# An antibody Fv against a Microbacteriaceae mRNA interferase

The target is an mRNA interferase from Microbacteriaceae: MISRGDICWADLGPVIDHAPAKRRPVVVVQSDIFTHTSIGTIVVVAMSSKLGRARLRGTVFVPKSISGLERDSMVVPTEIITVDRSRMGQPVGRLPRPLLDELDAGLRLVLNL

The starting Fv, numbered sequentially along each chain: VH: EVKLVESEGGLVQPGSSMKFSCTASGFTMNYYQMAWVRQVPGKGLEWVANINPPGAETDYLDSLKSRFIISRDNAKNILYLQMSSLKSEDTATYYCARATNNFDFTYWGQGTTLTVSS VL: DIVMTQSQKFMSTSVGDRVSVTCKASQNIDGFLAWYQQKPGQSPKALIYSASRRYSGVPDRFTGSGSGTDFTLTINNVQSEDLAYFCQQSPSVVPTFGGGTKLEIK

A model of the two together, with the target as the first chain:
């Protein structure tokens, strides 16, 4: 069951013929009270292995030992995406509480909350 | 308990070099932005430098970036500040700080004093 | 750089008083302002983030308010250990501090 703070692969590309356009790791940020319903979409934040994105205020560094990904990554809170459930994979990792707290701070910054 | 302890300060002559270390305990340092902030006697607080969790990106006060180098050793939980070509205006108490990714300085060390005087 | 101005460097007050410390930013910073306290011989201590949110363990006699360019730290029931207060803007890549406001306790 997908829950807030989970790291998943998501197919974010346009649907073009027979190939998924782009597959990216994401962190689930949608509240569980929404995700654990029949709602067809999940709000996520994209991750990037391009560590130069650390210059972006509010980004969160996630070591590969935590993420379950092949490379160290950044969670990029300016890249908020709504993803259809059918384009989401099962969780491959989960943010520990300290990093989820940093992501919450980054989202508050980006969204002025 | 989050704790940050800076190495001993000192009195040096202009043009000298010095390196401060800061030992972190009570948290996983490699998850956090780390920073140096200084307090100049008779003046307020002045940000010196930040370093991101992996140590891949650093930022400096523009006037200092040719002379100061921030670095970190995450395996040892130590933050460093290498200072070269020191000037009398670098005389200050230097604080190690843990920062959020929004540059809120949530925890501060006890401070270490550098005096640059002929 | 964003200049943070604390127009009063010193404020006279007495134990038990209510005091307001002001801070002005040279441009809009929304609500992203932090407040720090510094007691004599000690390092700064974080009090407030995001203009009005207290860190855990900070007494509720400290109240932050404001947005945009004008911010206030209100201190109720001033105590003899309340000494210096600094504001700091968070959102810029160059963090900057106000010059500080020192309470002179009578």
């Amino acid at each position: 069951m997908i829950s807030r703070g989970d790291i998943c692969w998501a197919d974010l590309g346009p649907v073009i013929d027979h190939a998924p356009a782009k597959r990216r790791p994401v962190v689930v940020v949608q509240s569980d009270i929404f995700t654990h319903t029949s709602i067809g979409t999940i709000v996520v934040v994209a991750m990037s292995s391009k560590l130069g994105r650390a210059r972006l205020r509010g980004t969160v560094f996630v070591p590969k030992s935590i993420s379950g990904l092949e490379r160290d990554s950044m969670v990029v809170p300016t890249e908020i995406i709504t993803v259809d459930r059918s384009r989401m994979g099962q969780p491959v990792g989960r943010l520990p509480r300290p990093l989820l707290d940093e992501l919450d701070a980054g989202l508050r910054l980006v969204l002025n909350l | 308990e989050v704790k940050l302890v800076e190495s001993e300060g000192g009195l040096v002559q202009p043009g000298s070099s010095m390196k401060f270390s800061c030992t972190a305990s009570g948290f996983t340092m490699n998850y956090y932005q780390m920073a140096w902030v200084r307090q100049v006697p008779g003046k307020g607080l002045e940000w010196v430098a930040n370093i991101n969790p992996p140590g891949a990106e650093t930022d400096y006060l523009d006037s200092l970036k040719s002379r100061f180098i921030i670095s970190r050793d995450n395996a040892k939980n130590i933050l460093y500040l290498q200072m070269s070509s020191l000037k009398s205006e670098d005389t200050a108490t230097y604080y190690c700080a843990r920062a959020t990714n929004n540059f809120d300085f949530t925890y501060w060390g006890q401070g270490t004093t550098l005096t640059v005087s002929s | 750089d964003i200049v943070m101005t604390q127009s009063q460097k010193f404020m006279s007050t007495s134990v038990g008083d209510r005091v307001s410390v002001t801070c002005k930013a040279s441009q809009n910073i929304d609500g992203f302002l932090a407040w720090y306290q510094q007691k004599p011989g000690q390092s700064p201590k974080a009090l407030i983030y995001s203009a009005s949110r207290r860190y855990s363990g900070v007494p509720d006699r400290f109240t932050g308010s404001g947005s945009g360019t004008d911010f206030t730290l209100t201190i109720n029931n001033v105590q003899s250990e309340d000494l210096a207060y600094f504001c700091q803007q968070s959102p810029s890549v160059v963090p900057t501090f106000g010059g500080g406001t020192k309470l002179e306790i009578k």

All structures and binding effects here are computed, and none has been tested experimentally.

## The CDR3 loops

VH Phe103 packs against target Arg57, and the backbone of VL Ser92 hydrogen-bonds to the same arginine. What is the predicted binding outcome of VH Phe103Tyr with VL Ser92Asp?

A large reduction, so the starting design remains the parent. The variant cannot be placed reliably on the target, and either mutation could be responsible.

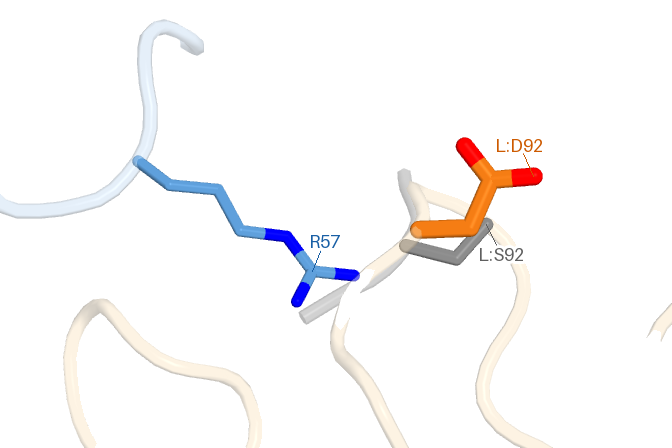
VL Ser92Asp beside target Arg57, with the old side chain gray, the new one orange and the target blue. Each close-up shows one of several predicted models, with close polar atoms joined by dashes; the text goes by what most predictions agree on, which may be fewer bonds.

VH Thr100 grazes target Glu102, while VL Ser90 hydrogen-bonds to target Arg57 through its backbone. Does VH Thr100Val with VL Ser90Tyr weaken the predicted hold?

Yes, severely. No dependable binding arrangement emerges. Tyrosine may crowd a spot that accommodates serine, though the valine could also be at fault.

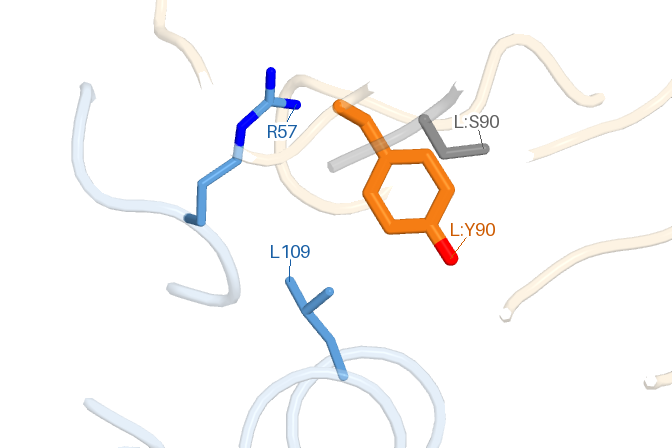
VL Ser90Tyr with target Arg57 and Leu109.

VL Ser92Arg alone changes a residue whose backbone bonds to target Arg57. Is this variant predicted to be the better binder?

No, it is predicted worse. The backbone bond survives, but VL Phe32 stops packing on target Arg108. A long, positive side chain may fit poorly beside the target's arginine.

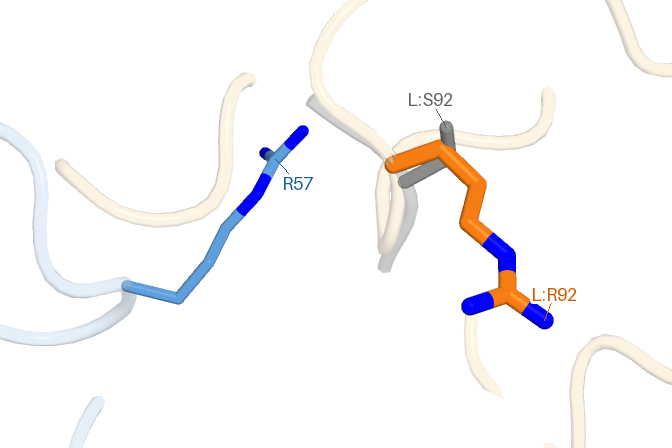
VL Ser92Arg with target Arg57.

VL Ser90Asn places an amide at another position whose backbone bonds to target Arg57. Is the expected effect affinity-enhancing, affinity-reducing or affinity-neutral?

Affinity-enhancing, and this variant becomes the parent. Asn90 keeps the bond while neighboring VL Pro91 loses its own, so the contacts do not explain the gain.

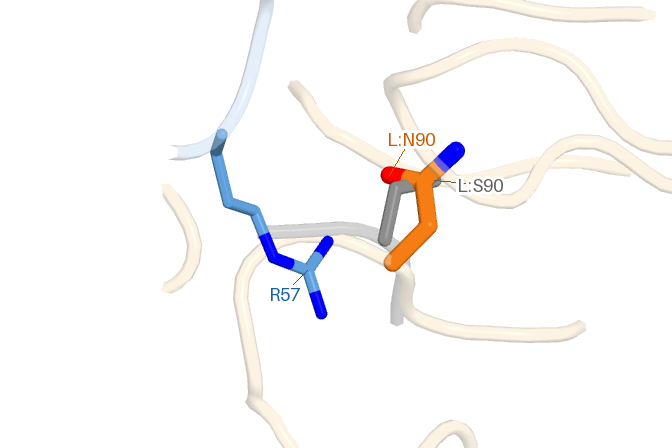
VL Ser90Asn with target Arg57.

## CDR-H3, CDR-H1 and their neighbors

VH Asn101 rests on target Gly58 and hydrogen-bonds to the backbones of target Gly58, Thr59 and Glu102; VL Ser92 bonds to target Arg57. What do VH Asn101Asp and VL Ser92Asp together do to predicted binding?

They reduce it sharply, leaving no credible pose. Aspartate cannot donate hydrogen bonds as asparagine does, and it would bring negative charge near target Glu102. However, Ser92Asp has now appeared in two unfavorable pairs, so the cause is uncertain.

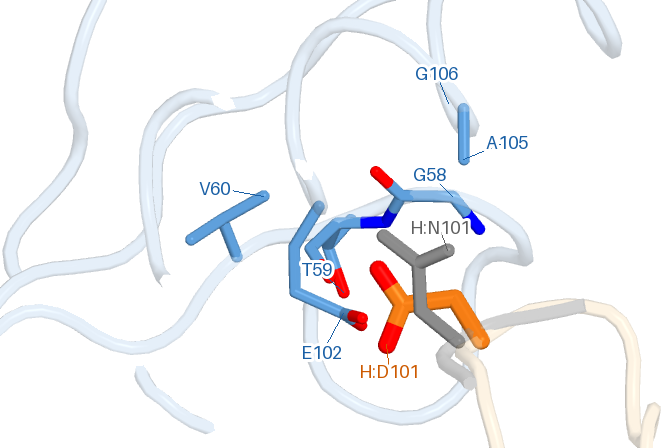
VH Asn101Asp, laid onto the earlier design's pose, with target Gly58, Thr59 and Glu102.

VH Asn30, in CDR-H1, only brushes target Phe61 and Pro63. Does VH Asn30Ala loosen the modelled grip?

No, it is about the same, and the parent stays. Alanine still skims Phe61, and VH Asn102 gains a backbone hydrogen bond to target Arg57. The asparagine at 30 probably contributes little.

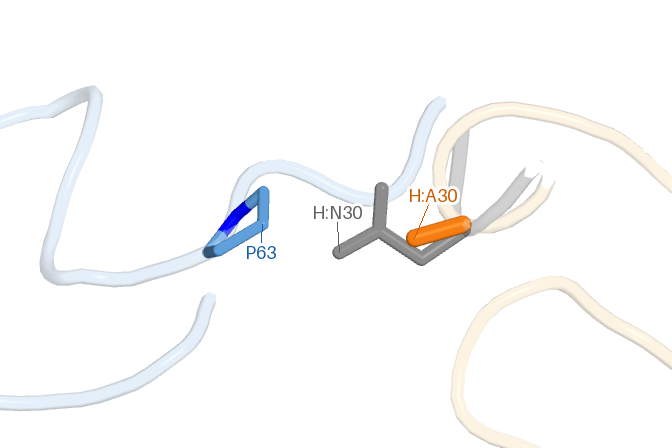
VH Asn30Ala with target Pro63.

VH Tyr31 lies against target Pro63, Ile66 and Leu99, and VL Ser92 bonds to target Arg57. Is VH Tyr31Gln with VL Ser92Trp predicted to bind better?

No, far worse, with no trustworthy pose. Glutamine gives up a broad ring on a hydrophobic patch, and tryptophan may crowd the light-chain loop; their effects cannot be separated.

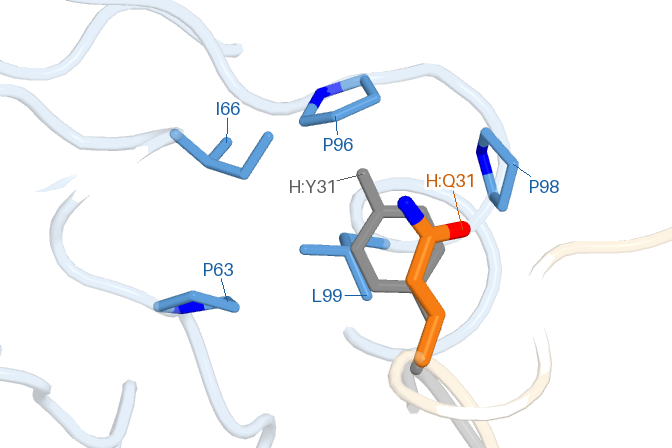
VH Tyr31Gln, laid onto the earlier design's pose, with target Pro63, Ile66 and Leu99.

VH Asn102 packs on Leu109 in a target helix. Would you expect VH Asn102Leu to enhance affinity, reduce it or leave it unchanged?

The prediction is reduced affinity. Leucine packs on both target Ala105 and Leu109, but VH Tyr32 loses its packing against target Glu102. This position may prefer a side chain with a polar end.

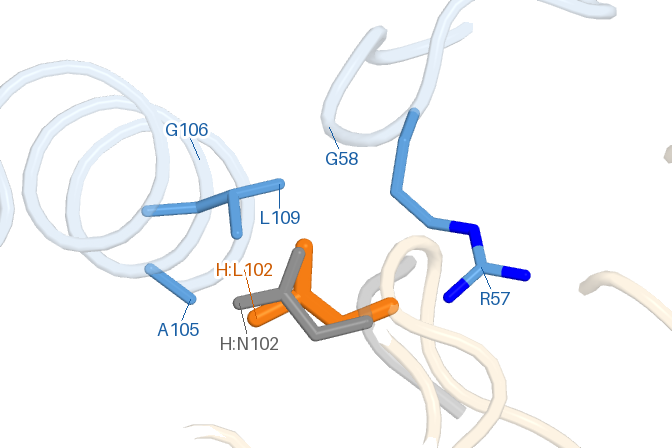
VH Asn102Leu with target Arg57, Ala105 and Leu109.

VH Tyr31 covers target Pro63, Ile66 and Leu99, while VL Arg53, in CDR-L2, sits near the like-charged target Arg108. What is the computed outcome of VH Tyr31Ile with VL Arg53Asp?

A large reduction, and the pose becomes uncertain. The charge reversal looks sensible on paper, but it either does harm itself or cannot make up for losing the aromatic ring.

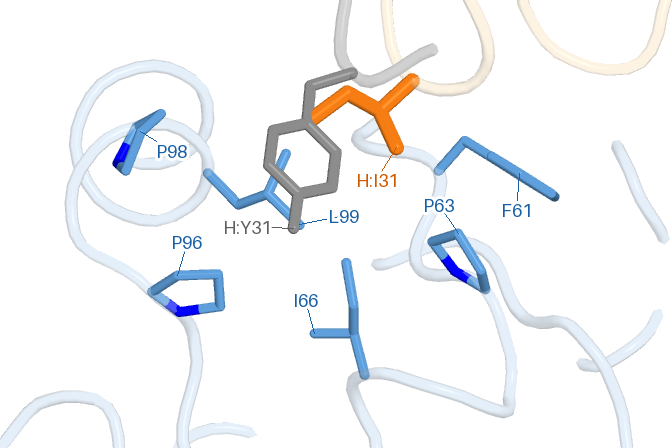
VH Tyr31Ile with target Pro63, Ile66 and Leu99.

## The Arg57 loop and the nearby hydrophobic patch

VH Phe103 packs on target Arg57, which VL Pro91 now scarcely reaches. Does VH Phe103Trp with VL Pro91Tyr reduce the predicted hold?

No, the hold becomes firmer, and both mutations pass into the parent. Trp103 packs on Arg57, Tyr91 bonds to it through its backbone, and VL Phe32 now packs on it too. The backbone bonds from VL Ser92 to Arg57 and from VH Asn101 to target Glu102 disappear. Aromatic rings suit arginine's flat, charged end, which may explain the gain, though neither mutation is tested alone.

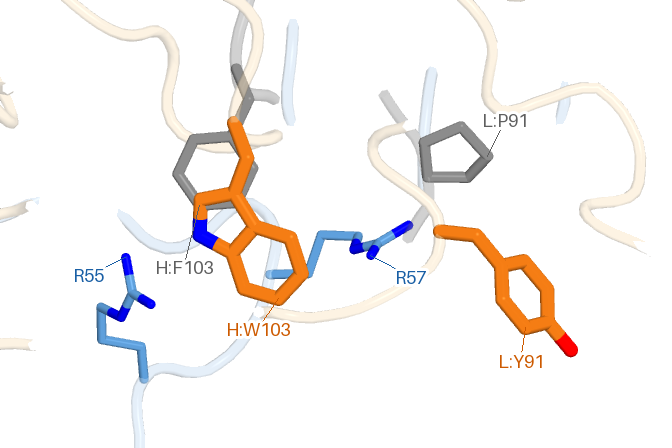
VH Phe103Trp and VL Pro91Tyr with target Arg55 and Arg57.

VH Asn30 lightly touches target Phe61 and Pro63, and VH Tyr31 packs on target Ile66 and Leu99. Is VH Asn30Gly with Tyr31Pro predicted to outperform the parent?

No, it is predicted much worse and finds no settled position. Glycine and proline could reshape the loop, and the tyrosine ring is again missing.

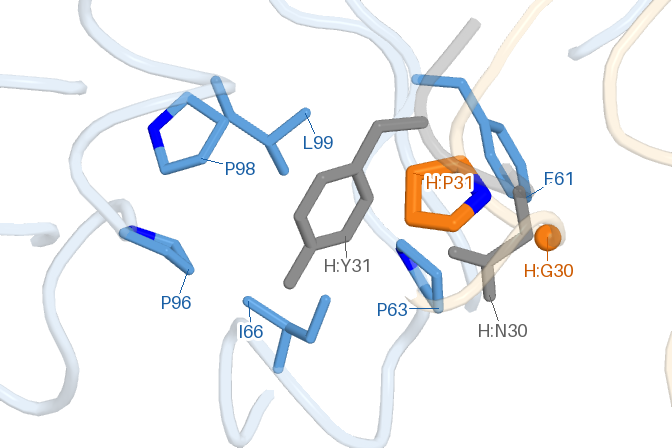
VH Asn30Gly and Tyr31Pro with target Phe61, Pro63, Ile66 and Leu99.

## CDR-H3 between the target loop and helix

VH Pro54, in CDR-H2, packs on target Phe61, while VH Asn101 bonds to the backbones of target Gly58, Thr59 and Glu102. How would you classify the predicted effect on affinity of VH Pro54Leu with Asn101His?

Strongly affinity-reducing, with no reliable pose. Histidine may be too large for its site, or losing proline may loosen CDR-H2.

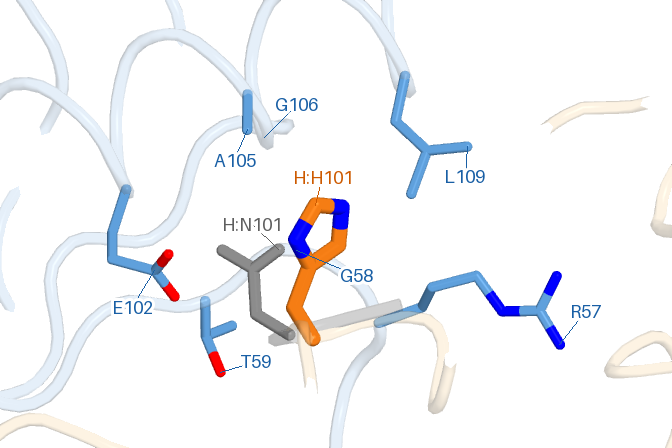
VH Asn101His, laid onto the earlier design's pose, with target Gly58, Thr59 and Glu102.

VH Asn101 makes those same backbone contacts, and VH Asn102 hydrogen-bonds to target Arg57 and packs on target Leu109. What is the predicted outcome of VH Asn101Val with Asn102Tyr?

No meaningful shift, so the parent stays. Valine keeps the backbone-to-backbone bond with target Gly58 and packs on Gly58, Glu102 and Ala105. Tyrosine bonds to the Ala105 backbone and packs on Ala105 and Leu109. The new packing seems to offset the lost polar contacts.

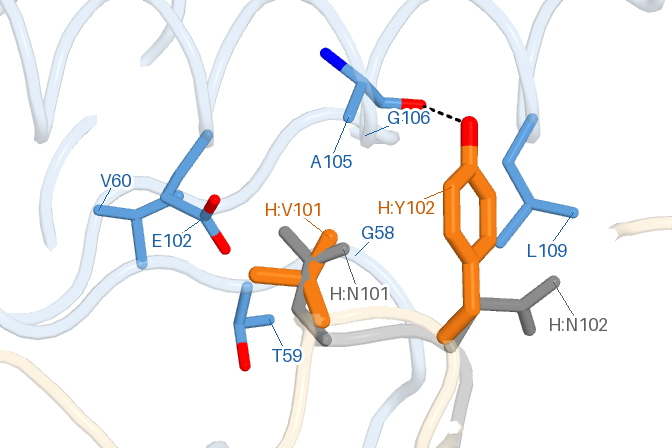
VH Asn101Val and Asn102Tyr with target Gly58, Glu102, Ala105 and Leu109.

VH Asn101Leu alone removes the amide that bonds to the target backbone around Gly58, Thr59 and Glu102. Does it weaken the expected hold?

Yes, greatly, and no convincing complex forms in the model. Since valine can be accommodated, leucine's greater length and bulk are a likelier problem than its hydrophobicity.

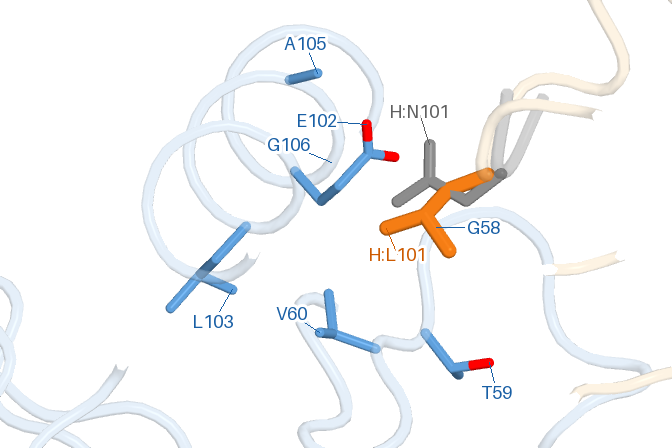
VH Asn101Leu with target Gly58, Thr59, Glu102 and Ala105.

The parent still has VH Asn101 against target Gly58 and VH Asn102 contacting target Arg57 and Leu109. Is VH Asn101Val with Asn102Arg predicted to be the better binder?

Yes, and it becomes the parent. Valine again bonds to Gly58 and packs on target Gly58, Glu102 and Ala105, and now its backbone also bonds to Glu102. Only arginine distinguishes this pair from the valine–tyrosine one, yet it merely grazes target Arg57, Ala105 and Leu109. It may help indirectly, by letting valine settle.

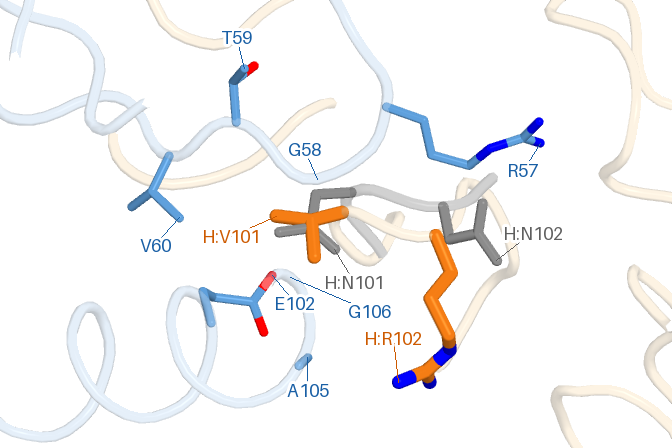
VH Asn101Val and Asn102Arg with target Arg57, Gly58, Glu102 and Ala105.

## The rim of the interface

VH Glu57, in CDR-H2, forms a salt bridge with target Arg55, and VL Asn90 bonds to target Arg57 through its backbone. Is VH Glu57Asp with VL Asn90Ser expected to raise, lower or preserve affinity?

Predicted affinity is preserved, and neither mutation is kept. The shorter aspartate hardly reaches Arg55, while serine retains the backbone bond. VH Arg102 gains packing on target Leu109, and VH Val101 loses its bond to target Glu102. This particular salt bridge appears dispensable.

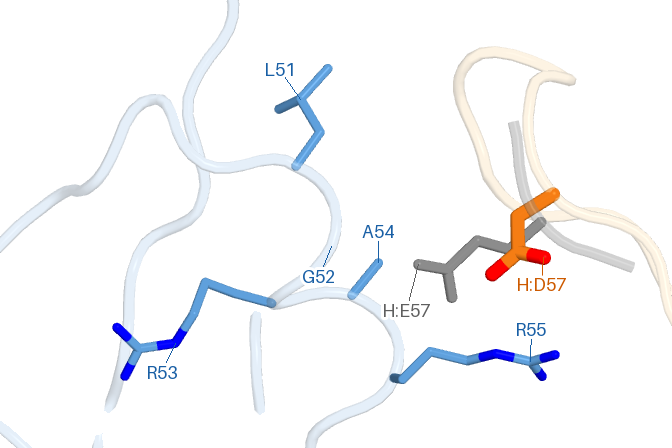
VH Glu57Asp with target Ala54 and Arg55.

VH Asn30 skims target Phe61 and Pro63, while VL Phe32, in CDR-L1, packs on target Arg57 and Leu109. What is the computed binding outcome of VH Asn30Glu with VL Phe32Leu?

An improvement, and both are carried forward. Glutamate packs on Phe61 and Pro63, whereas leucine makes only glancing contact with Arg57 and Leu109. Glutamate's longer carbon stem may supply useful packing, but its share of the gain is not isolated.

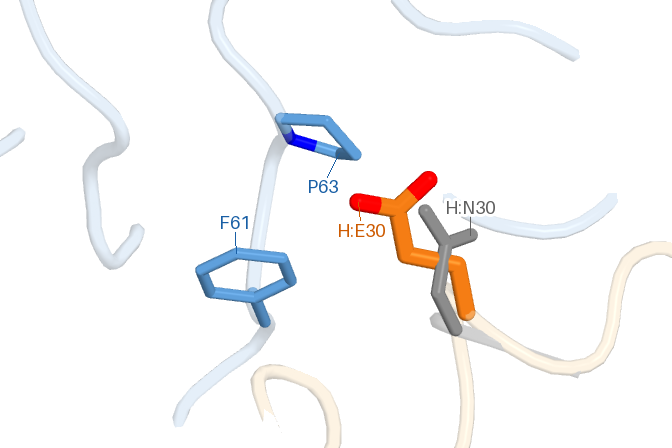
VH Asn30Glu with target Phe61 and Pro63.

Neither VH Asn52 nor VH Thr106 makes lasting contact with the target. Does VH Asn52Pro with Thr106Lys reduce the predicted hold?

No, it is essentially unaffected, and the parent stays. Proline just brushes target Ala54, and lysine makes no stable contact. VH Arg102 gains packing on target Leu109, while VH Tyr31 loses packing on target Pro98 and VH Val101 its bond to target Glu102. Both positions are probably too peripheral to matter much.

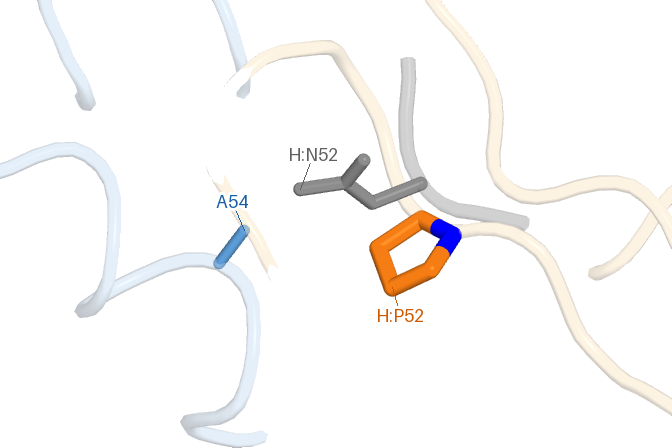
VH Asn52Pro with target Ala54.

## The whole interface

The best design carries VH Asn30Glu, Asn101Val, Asn102Arg and Phe103Trp with VL Phe32Leu, Ser90Asn and Pro91Tyr. It is predicted to bind far better than the start, with a confidently modelled interface.

Its sequence is: VH: EVKLVESEGGLVQPGSSMKFSCTASGFTMEYYQMAWVRQVPGKGLEWVANINPPGAETDYLDSLKSRFIISRDNAKNILYLQMSSLKSEDTATYYCARATVRWDFTYWGQGTTLTVSS VL: DIVMTQSQKFMSTSVGDRVSVTCKASQNIDGLLAWYQQKPGQSPKALIYSASRRYSGVPDRFTGSGSGTDFTLTINNVQSEDLAYFCQQNYSVVPTFGGGTKLEIK

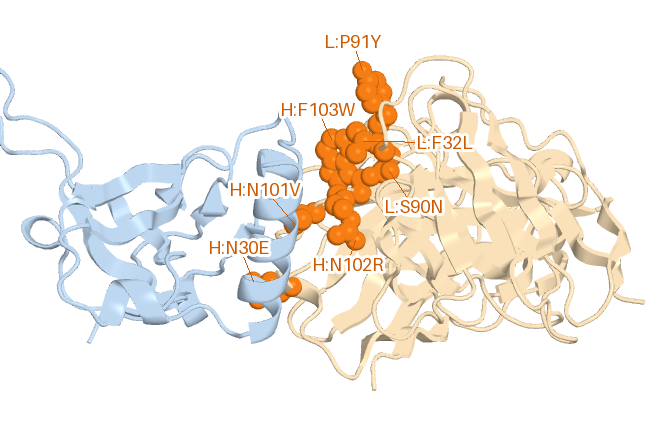
The final complex, with the target pale blue, the binder pale orange and side chains that differ from the start as orange spheres.

Around target Arg57, the predictions favor aromatic packing from VH Trp103 and backbone hydrogen bonds from VL Asn90 and Tyr91. Between target Gly58 and the helix bearing Glu102 and Ala105, they favor a compact residue at VH 101, best of all valine paired with arginine at VH 102.

On the hydrophobic patch of target Pro63, Ile66, Pro96, Pro98 and Leu99, they favor keeping the ring of VH Tyr31, although its replacements are only tested in pairs. VH Glu30, Pro53 and Pro54 cover nearby target Phe61, VH Tyr32 packs on target Glu102, and VH Asp59 supplies a negative charge for target Arg55.

The predictions disfavor leucine at VH 101 or 102 and arginine at VL 92. With less certainty, because the mutations come in pairs, they also disfavor aspartate or histidine at VH 101, tyrosine at VL 90, and aspartate or tryptophan at VL 92.